# An antibody Fv interface with a putative Se/S carrier domain

## The starting interface

The starting design is an antibody Fv that rests CDR-H3 and its VL loops against a helix and neighbouring loops and strands of the target, a putative Se/S carrier protein-like domain-containing protein from Bacillota. Structures and binding effects alike are computed, not measured, and may be mistaken.

Target sequence: MLSCVITFPSVYHAFRAKKILRENGILAELIPVPRELSASCEGLAAQVAEHEVDRAVEVLGAKGIAMLQKGVKLIQAY

Starting design: VH: DVKLQESGGGLVQPGGSLKLSCAASGFTFSKYEMSWVRQTPEKRLEWVAYIASDGGETYYPDTVKGRFTISRDNAKNTLYLQMNSLKEDTAMYYCARFNFIGISSYGKDVWGAGTTVTVSS VL: DIQMTQSPSSLSASLGGKVTITCKASQDLYKVVAWYQHKPGKGPRLLIHYADRLQPGIPSRFSGSGSGRDYSFSISNLEPEDIATYYCLQFGEQATFGGGTKLEIK

Numbering is sequential along each chain. Binder residues are marked VH or VL, and unmarked residues belong to the target.

VL Ile2, VL Tyr30, VL Val32 and VL Phe91 together cover a hydrophobic patch formed by Val11, Phe15, Leu30 and Leu44. VH Tyr59 and VH Ile101 meet Tyr12, while VH Ile103 lies against Pro9, Ser10 and Glu42. VL Tyr50 and VL Arg53 hydrogen-bond to the backbone of Gly43 and Cys41, respectively.

## CDR-H3 and the VL loops

The first design combines VH Gly55 to Leu, VH Ile101 to Val and VL Gly92 to Asp. VH Gly55 has no steady contact, VH Ile101 touches Tyr12 and makes a backbone hydrogen bond to Ser10, and VL Gly92 grazes Val11, Tyr12 and Phe15. It ranks far worse than the start. No reliable pose emerges, so contacts cannot show which replacement is responsible.

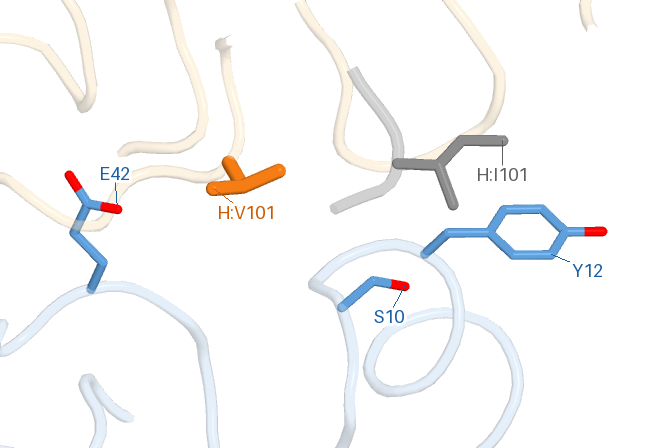
VH Ile101 to Val overlaid on the earlier pose, with the old side chain gray, the new one orange, and target Ser10, Tyr12 and Glu42 blue. The close-ups each come from a single predicted structure, whose polar contacts are dashed; the description keeps to bonds found in a majority of the models.

VH Ser104 to Trp and VL His49 to Tyr change residues that just reach Glu42. The predicted effect is negative, and the pose is uncertain. Larger rings may be hard to fit beside this target loop.

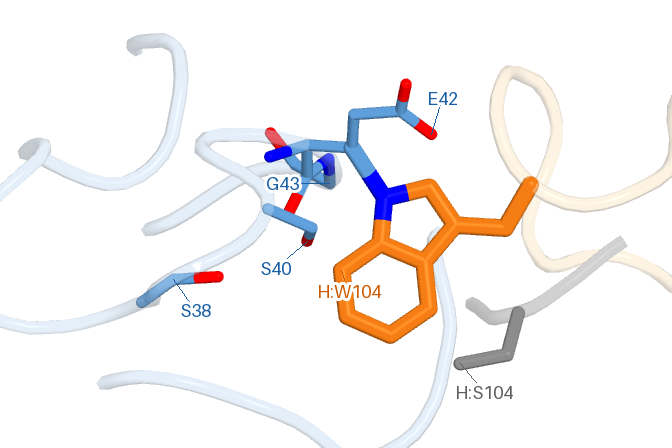
VH Ser104 to Trp, with target Ser38, Ser40, Glu42 and Gly43.

VH Ile103 to Tyr alters the contact with Pro9, Ser10 and Glu42, while VL Gly92 to Thr adds a side chain beside the target helix. This design comes out far behind in the prediction and cannot be placed reliably. Either added bulk could crowd the interface.

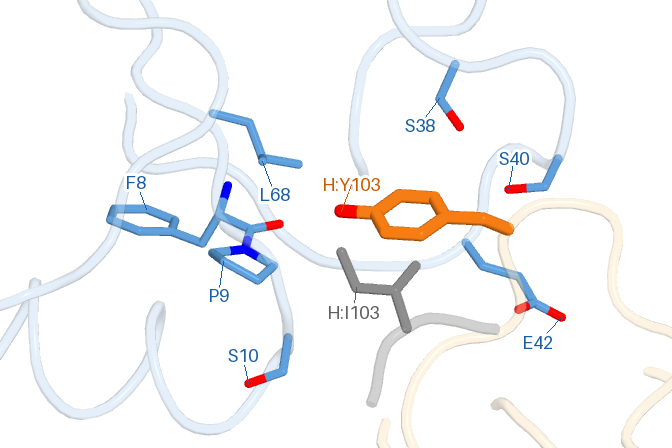
VH Ile103 to Tyr overlaid near target Pro9, Ser10 and Glu42.

The same positions change in VH Ile103 to Pro and VL Gly92 to Lys, joined by VL Leu29 to Phe, where the leucine brushes Phe15. The result is a much poorer predicted binder with no settled pose. Proline may distort CDR-H3, and lysine may bring charge too near the hydrophobic patch.

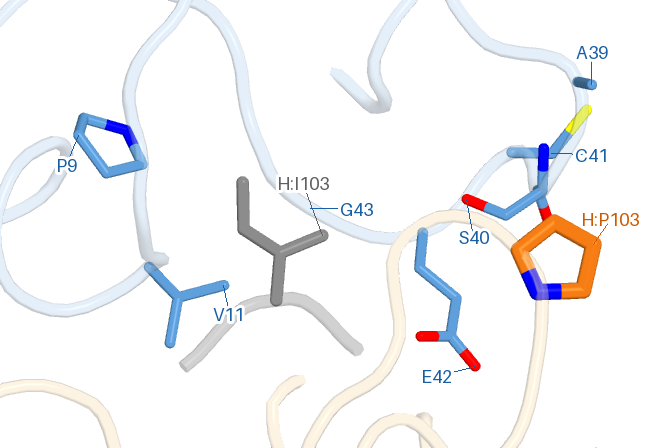
VH Ile103 to Pro overlaid near target Pro9, Val11 and Glu42.

VL Leu29 to Pro and VL Gly92 to Asp both replace residues at the edge of Phe15. They are predicted to impair binding severely, leaving the pose unresolved. A reshaped CDR-L1 or a partly buried carboxylate could account for this.

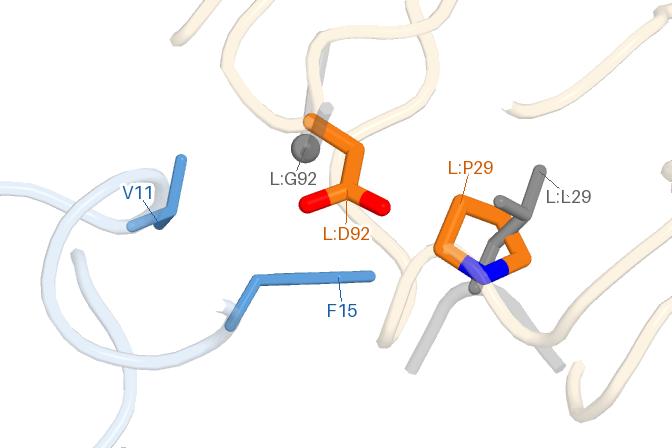
VL Gly92 to Asp and VL Leu29 to Pro overlaid near target Val11 and Phe15.

VL Arg53 to Tyr changes the residue bonded to the Cys41 backbone, and VL Gly92 to Leu puts a nonpolar group beside the helix. The design ranks far worse and lacks a dependable pose. Since nonpolar, polar and charged residues at VL 92 all accompany large losses, limited space is a plausible cause.

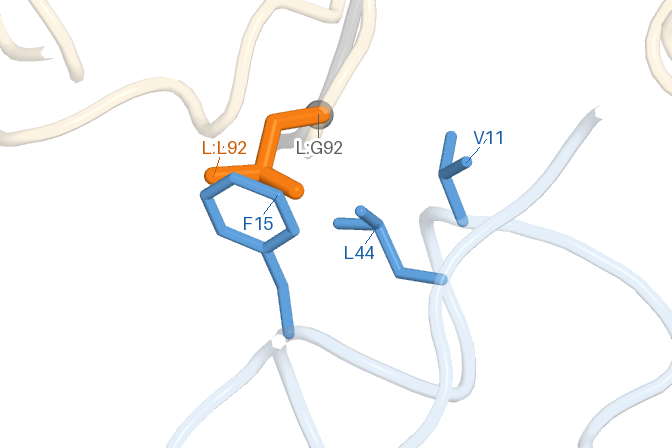
VL Gly92 to Leu overlaid near target Val11, Phe15 and Leu44.

Next come VH Gly102 to Ser, where the glycine grazes Ser10, and VL Lys31 to Arg, at a site without steady contact. Predicted binding is essentially unchanged, and neither is kept. The serine only skims Pro9 and Ser10 and the arginine finds no lasting partner, which probably explains the indifference.

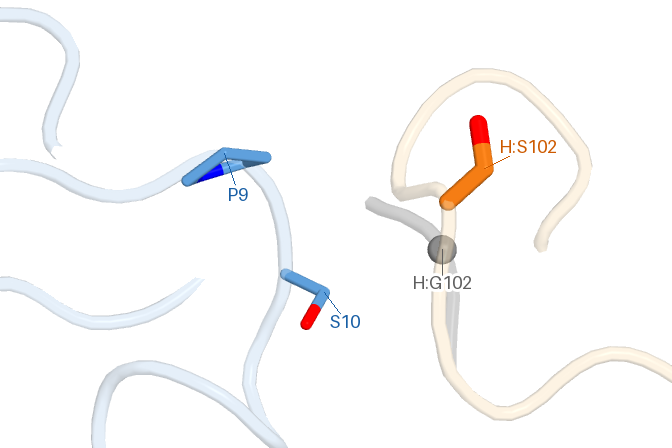
VH Gly102 to Ser, with target Pro9 and Ser10.

VH Ile101 to Met, at the contact with Ser10 and Tyr12, is paired with VL Gly92 to Asp beside the helix. The predicted effect is strongly negative, with no trustworthy pose. The recurring loss of the glycine is the likelier cause, although this design cannot separate the two.

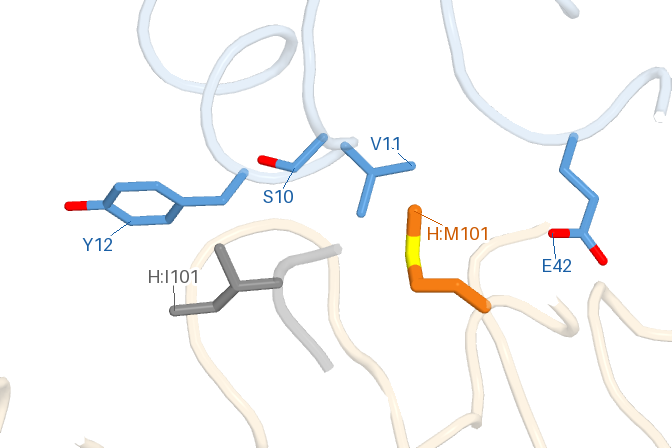
VH Ile101 to Met overlaid near target Ser10, Val11, Tyr12 and Glu42.

At those same contacts, another design carries VH Ile101 to Phe and VL Gly92 to Thr. It falls far behind in the prediction, its placement uncertain. Branched threonine may be unable to adopt a backbone shape that glycine allows.

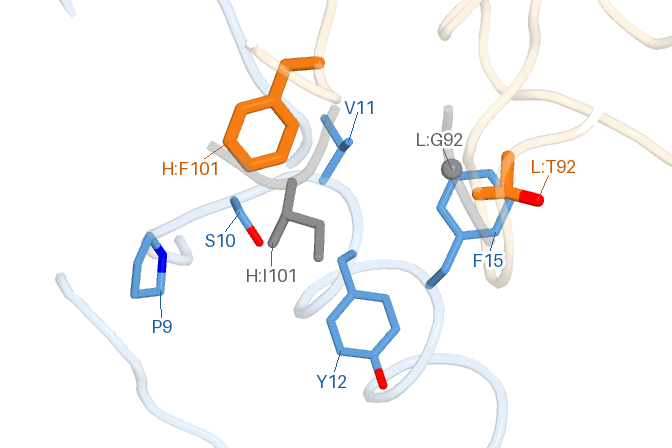
VH Ile101 to Phe and VL Gly92 to Thr overlaid near target Ser10, Val11, Tyr12 and Phe15.

VH Phe100 to Gln, at a site with no steady contact, accompanies VL Val32 to Phe and VL Gly92 to Ile. The valine sits against Val11, Phe15 and Leu44, on the patch the glycine grazes. This design ranks far worse, so the start remains the best design so far. The pose is undetermined, but the enlarged VL residues may compete for space.

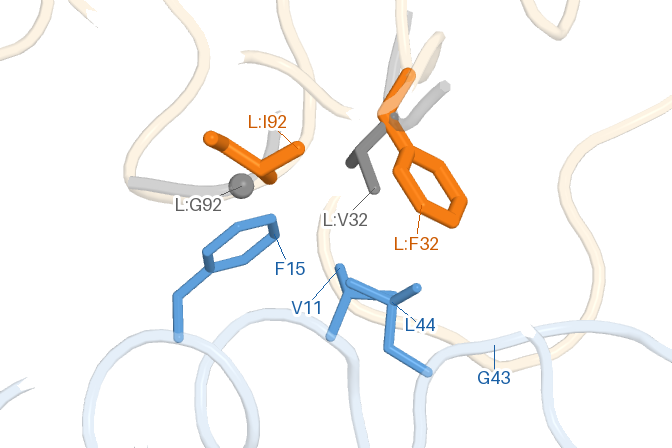
VL Val32 to Phe and VL Gly92 to Ile, with target Val11, Phe15 and Leu44.

## Around target Val11, Tyr12 and Glu42

VH Phe100 to Arg and VL Gln94 to Glu replace residues that have no lasting target contact. The pair is predicted to improve binding and is carried forward. VH Arg100 lies against Tyr12, VL Glu94 hydrogen-bonds to that tyrosine, and the backbones of VH 100 and VH 101 bond to that of Val11. Elsewhere, VH Ile101 leaves Tyr12, VH Ile103 trades Ser10 for Leu44, and VL Tyr30 loses its packing with Phe15 but bonds to Lys18. Engaging Tyr12 through both packing and hydrogen bonding may underlie the gain, though neither replacement is tested alone.

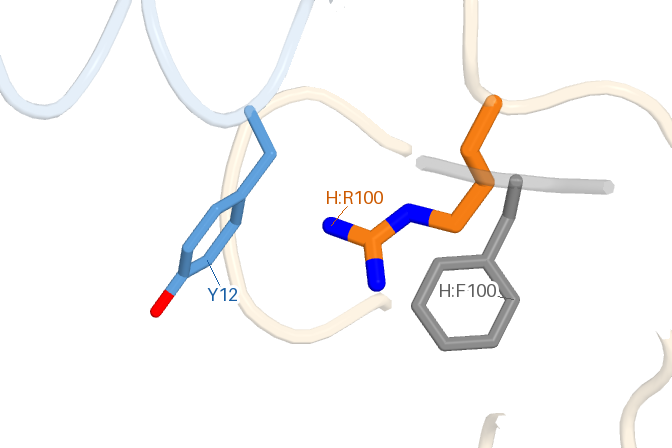
VH Phe100 to Arg, with target Tyr12.

On this background come VL Val32 to Ala, VL Gly92 to Asp and VL Glu93 to Asp. The valine contacts Val11 and Phe15, the glycine skims the helix, and the glutamate leans on Phe15. The design is a far poorer predicted binder, without a reliable pose. Shorter side chains may uncover the patch, adding to any cost of replacing the glycine.

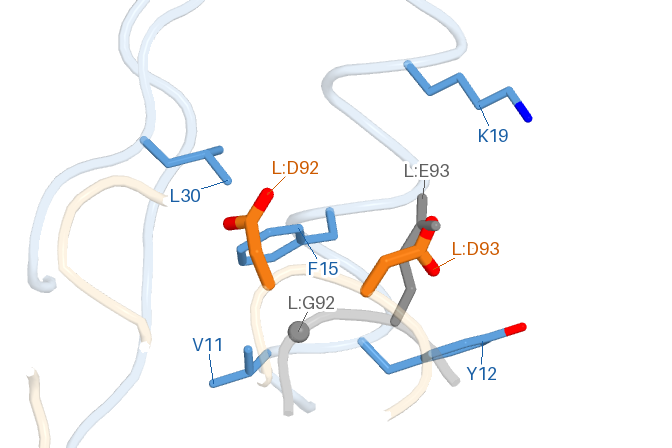
VL Gly92 to Asp and VL Glu93 to Asp overlaid near target Val11, Tyr12, Phe15 and Lys19.

The next design has VH Ile101 to Met, VH Gly102 to Ser and VL Leu29 to Met. The isoleucine shares a backbone hydrogen bond with Val11, the glycine grazes Val11, Glu42 and Gly43, and the leucine brushes Phe15. It comes out ahead in the prediction and becomes the best design so far. VH Met101 rests on Ser10, VH Ser102 contacts Glu42 and bonds to its backbone, and VL Met29 settles against Phe15. Flexible methionines may follow the surface more closely. The serine made no such bond earlier, suggesting that its role depends on its neighbours.

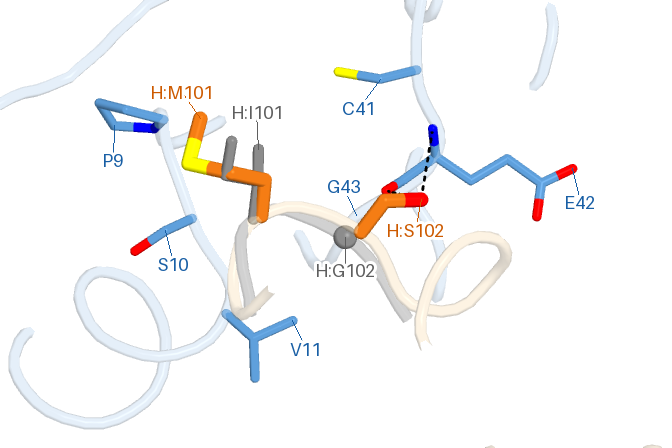
VH Ile101 to Met and VH Gly102 to Ser, with target Ser10, Val11 and Glu42.

VH Arg100 to Gly, VH Ser102 to Arg and VH Ser104 to Asp all fall in CDR-H3. By now VH Arg100 only skims Ser10, Val11 and Tyr12, while both serines engage Glu42. The design ranks far worse. The new glycine and aspartate lack steady contacts, and VH Arg102 merely grazes Pro9 and Ser10. VH Ile103 loses Leu44 and its backbone bond to Glu42, and VL Tyr30 gains Leu44 but loses its bond to Lys18. A looser hold on the Glu42 loop, perhaps worsened by repulsion from the aspartate, is a likely reason.

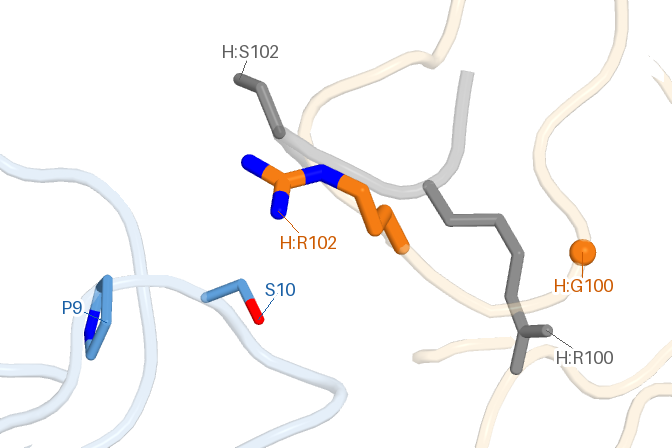
VH Ser102 to Arg and VH Arg100 to Gly near target Pro9 and Ser10, with the old binder overlaid on the new pose.

VH Arg100 to Phe and VL Met29 to Leu restore starting residues near Tyr12 and Phe15, respectively. With them, VH Ile103 to Ser replaces a residue that touches Leu44 and Glu42 and bonds to the latter's backbone. The predicted effect is strongly negative, and no clear pose remains. Serine is probably too small and polar to cover Leu44.

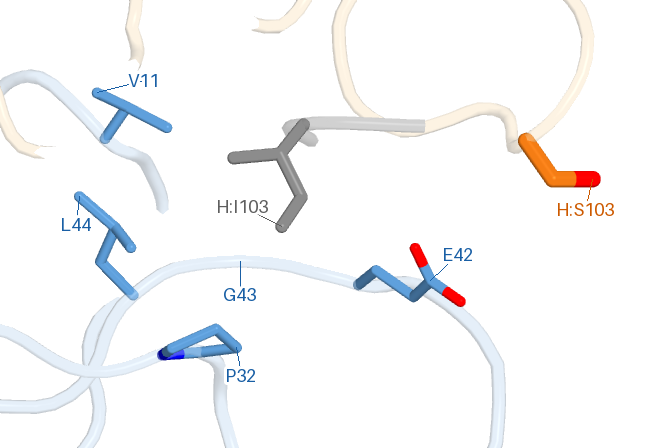
VH Ile103 to Ser overlaid near target Val11, Pro32, Glu42 and Leu44.

Another design makes only VH Arg100 to Phe and VL Met29 to Leu, at the same helix contacts. It ranks worse than the best design so far. VL Leu29 scarcely reaches Phe15, which may outweigh a backbone bond from VH Phe100 to Val11 and a new salt bridge from VL Glu93 to Lys19. The preceding design differs only by VH Ser103, so its larger loss supports a role for the isoleucine.

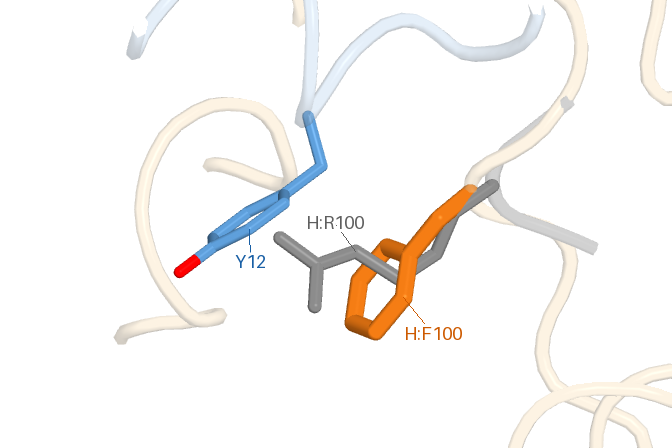
VH Arg100 to Phe, with target Tyr12.

## Around target Phe15

VH Met101 to Gln changes the contact with Ser10. Alongside it, VL Tyr30 to Trp replaces a residue that lies against Phe15, Lys18 and Leu30 and hydrogen-bonds to Lys18 and Glu29. Together they are predicted to impair binding greatly. The pose shifts: the tryptophan spreads over Phe15, Leu30, Ile31, Pro32 and Leu44 without those bonds, and the glutamine only brushes Pro9, Ser10 and His13. VH Ser102 and VH Ile103 lose their packing with Glu42, although the isoleucine gains Val11 and VL Glu93 pairs with Arg22. Broader hydrophobic contact apparently does not compensate for the lost anchors.

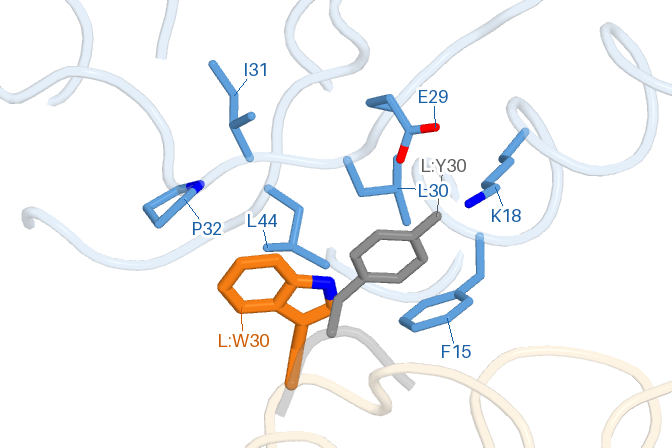
VL Tyr30 to Trp, with target Phe15, Lys18, Glu29, Leu30 and Leu44.

VL Gln55 to Glu, VL Phe91 to Trp and VL Glu93 to Leu are made together. The glutamine has no steady contact, the phenylalanine now only grazes Val11, and the glutamate leans on Phe15. This design is a better predicted binder and is kept. VL Trp91 sits against Val11, VL Leu93 spans Tyr12, Phe15 and Arg16, and the bond from VL Glu94 to Tyr12, which had lapsed, returns. VL Glu55 finds no partner, so fuller nonpolar coverage of the helix is the likeliest explanation, though no replacement is isolated.

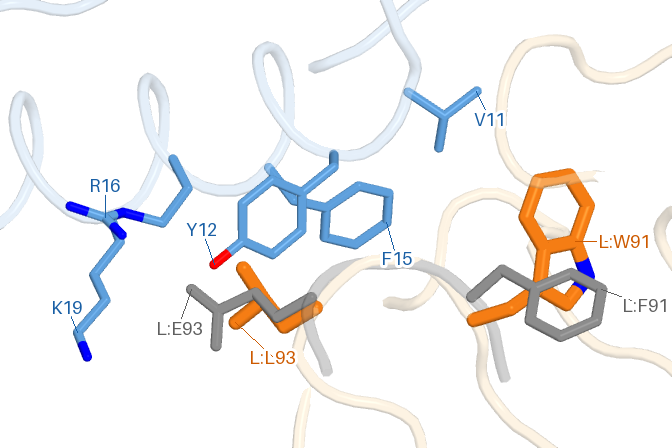
VL Glu93 to Leu and VL Phe91 to Trp, with target Val11, Tyr12, Phe15 and Arg16.

## The whole interface

This last design is the best overall and ranks far better than the start, with an interface predicted at moderate confidence. It carries Arg100, Met101 and Ser102 in VH, and Met29, Glu55, Trp91, Leu93 and Glu94 in VL.

Final design: VH: DVKLQESGGGLVQPGGSLKLSCAASGFTFSKYEMSWVRQTPEKRLEWVAYIASDGGETYYPDTVKGRFTISRDNAKNTLYLQMNSLKEDTAMYYCARFNRMSISSYGKDVWGAGTTVTVSS VL: DIQMTQSPSSLSASLGGKVTITCKASQDMYKVVAWYQHKPGKGPRLLIHYADRLEPGIPSRFSGSGSGRDYSFSISNLEPEDIATYYCLQWGLEATFGGGTKLEIK

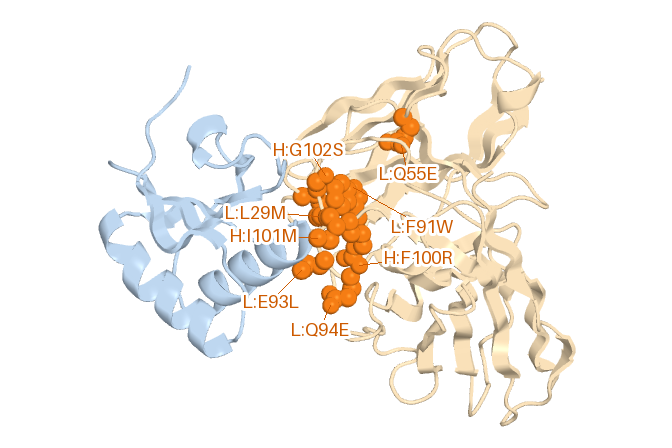
The final complex, with the target pale blue, the binder pale orange and side chains that differ from the start as orange spheres.

The predictions favor close nonpolar coverage of Val11 and Phe15, supplied by VL Met29, VL Val32, VL Trp91 and VL Leu93. Around that patch they favor polar partners: VL Tyr30 for Lys18 and Glu29, VL Glu94 for Tyr12, and VL Arg53, which ends in a salt bridge with Glu42. In CDR-H3, the preferred combination is VH Arg100, a flexible VH Met101 against Ser10, a small hydrogen-bonding VH Ser102, and an aliphatic VH Ile103 that covers Leu44 while its backbone pairs with Glu42.

The predictions also favor keeping glycine at VL 92, since every design that replaces it ranks far worse, albeit always with other changes. They disfavor designs with Ser, Pro or Tyr at VH 103, a bulky or acidic residue at VH 104, or tryptophan at VL 30. VL Asp28 remains close to the like-charged Glu29, a possible liability that is untested. Most of these preferences rest on combined replacements and may not transfer singly.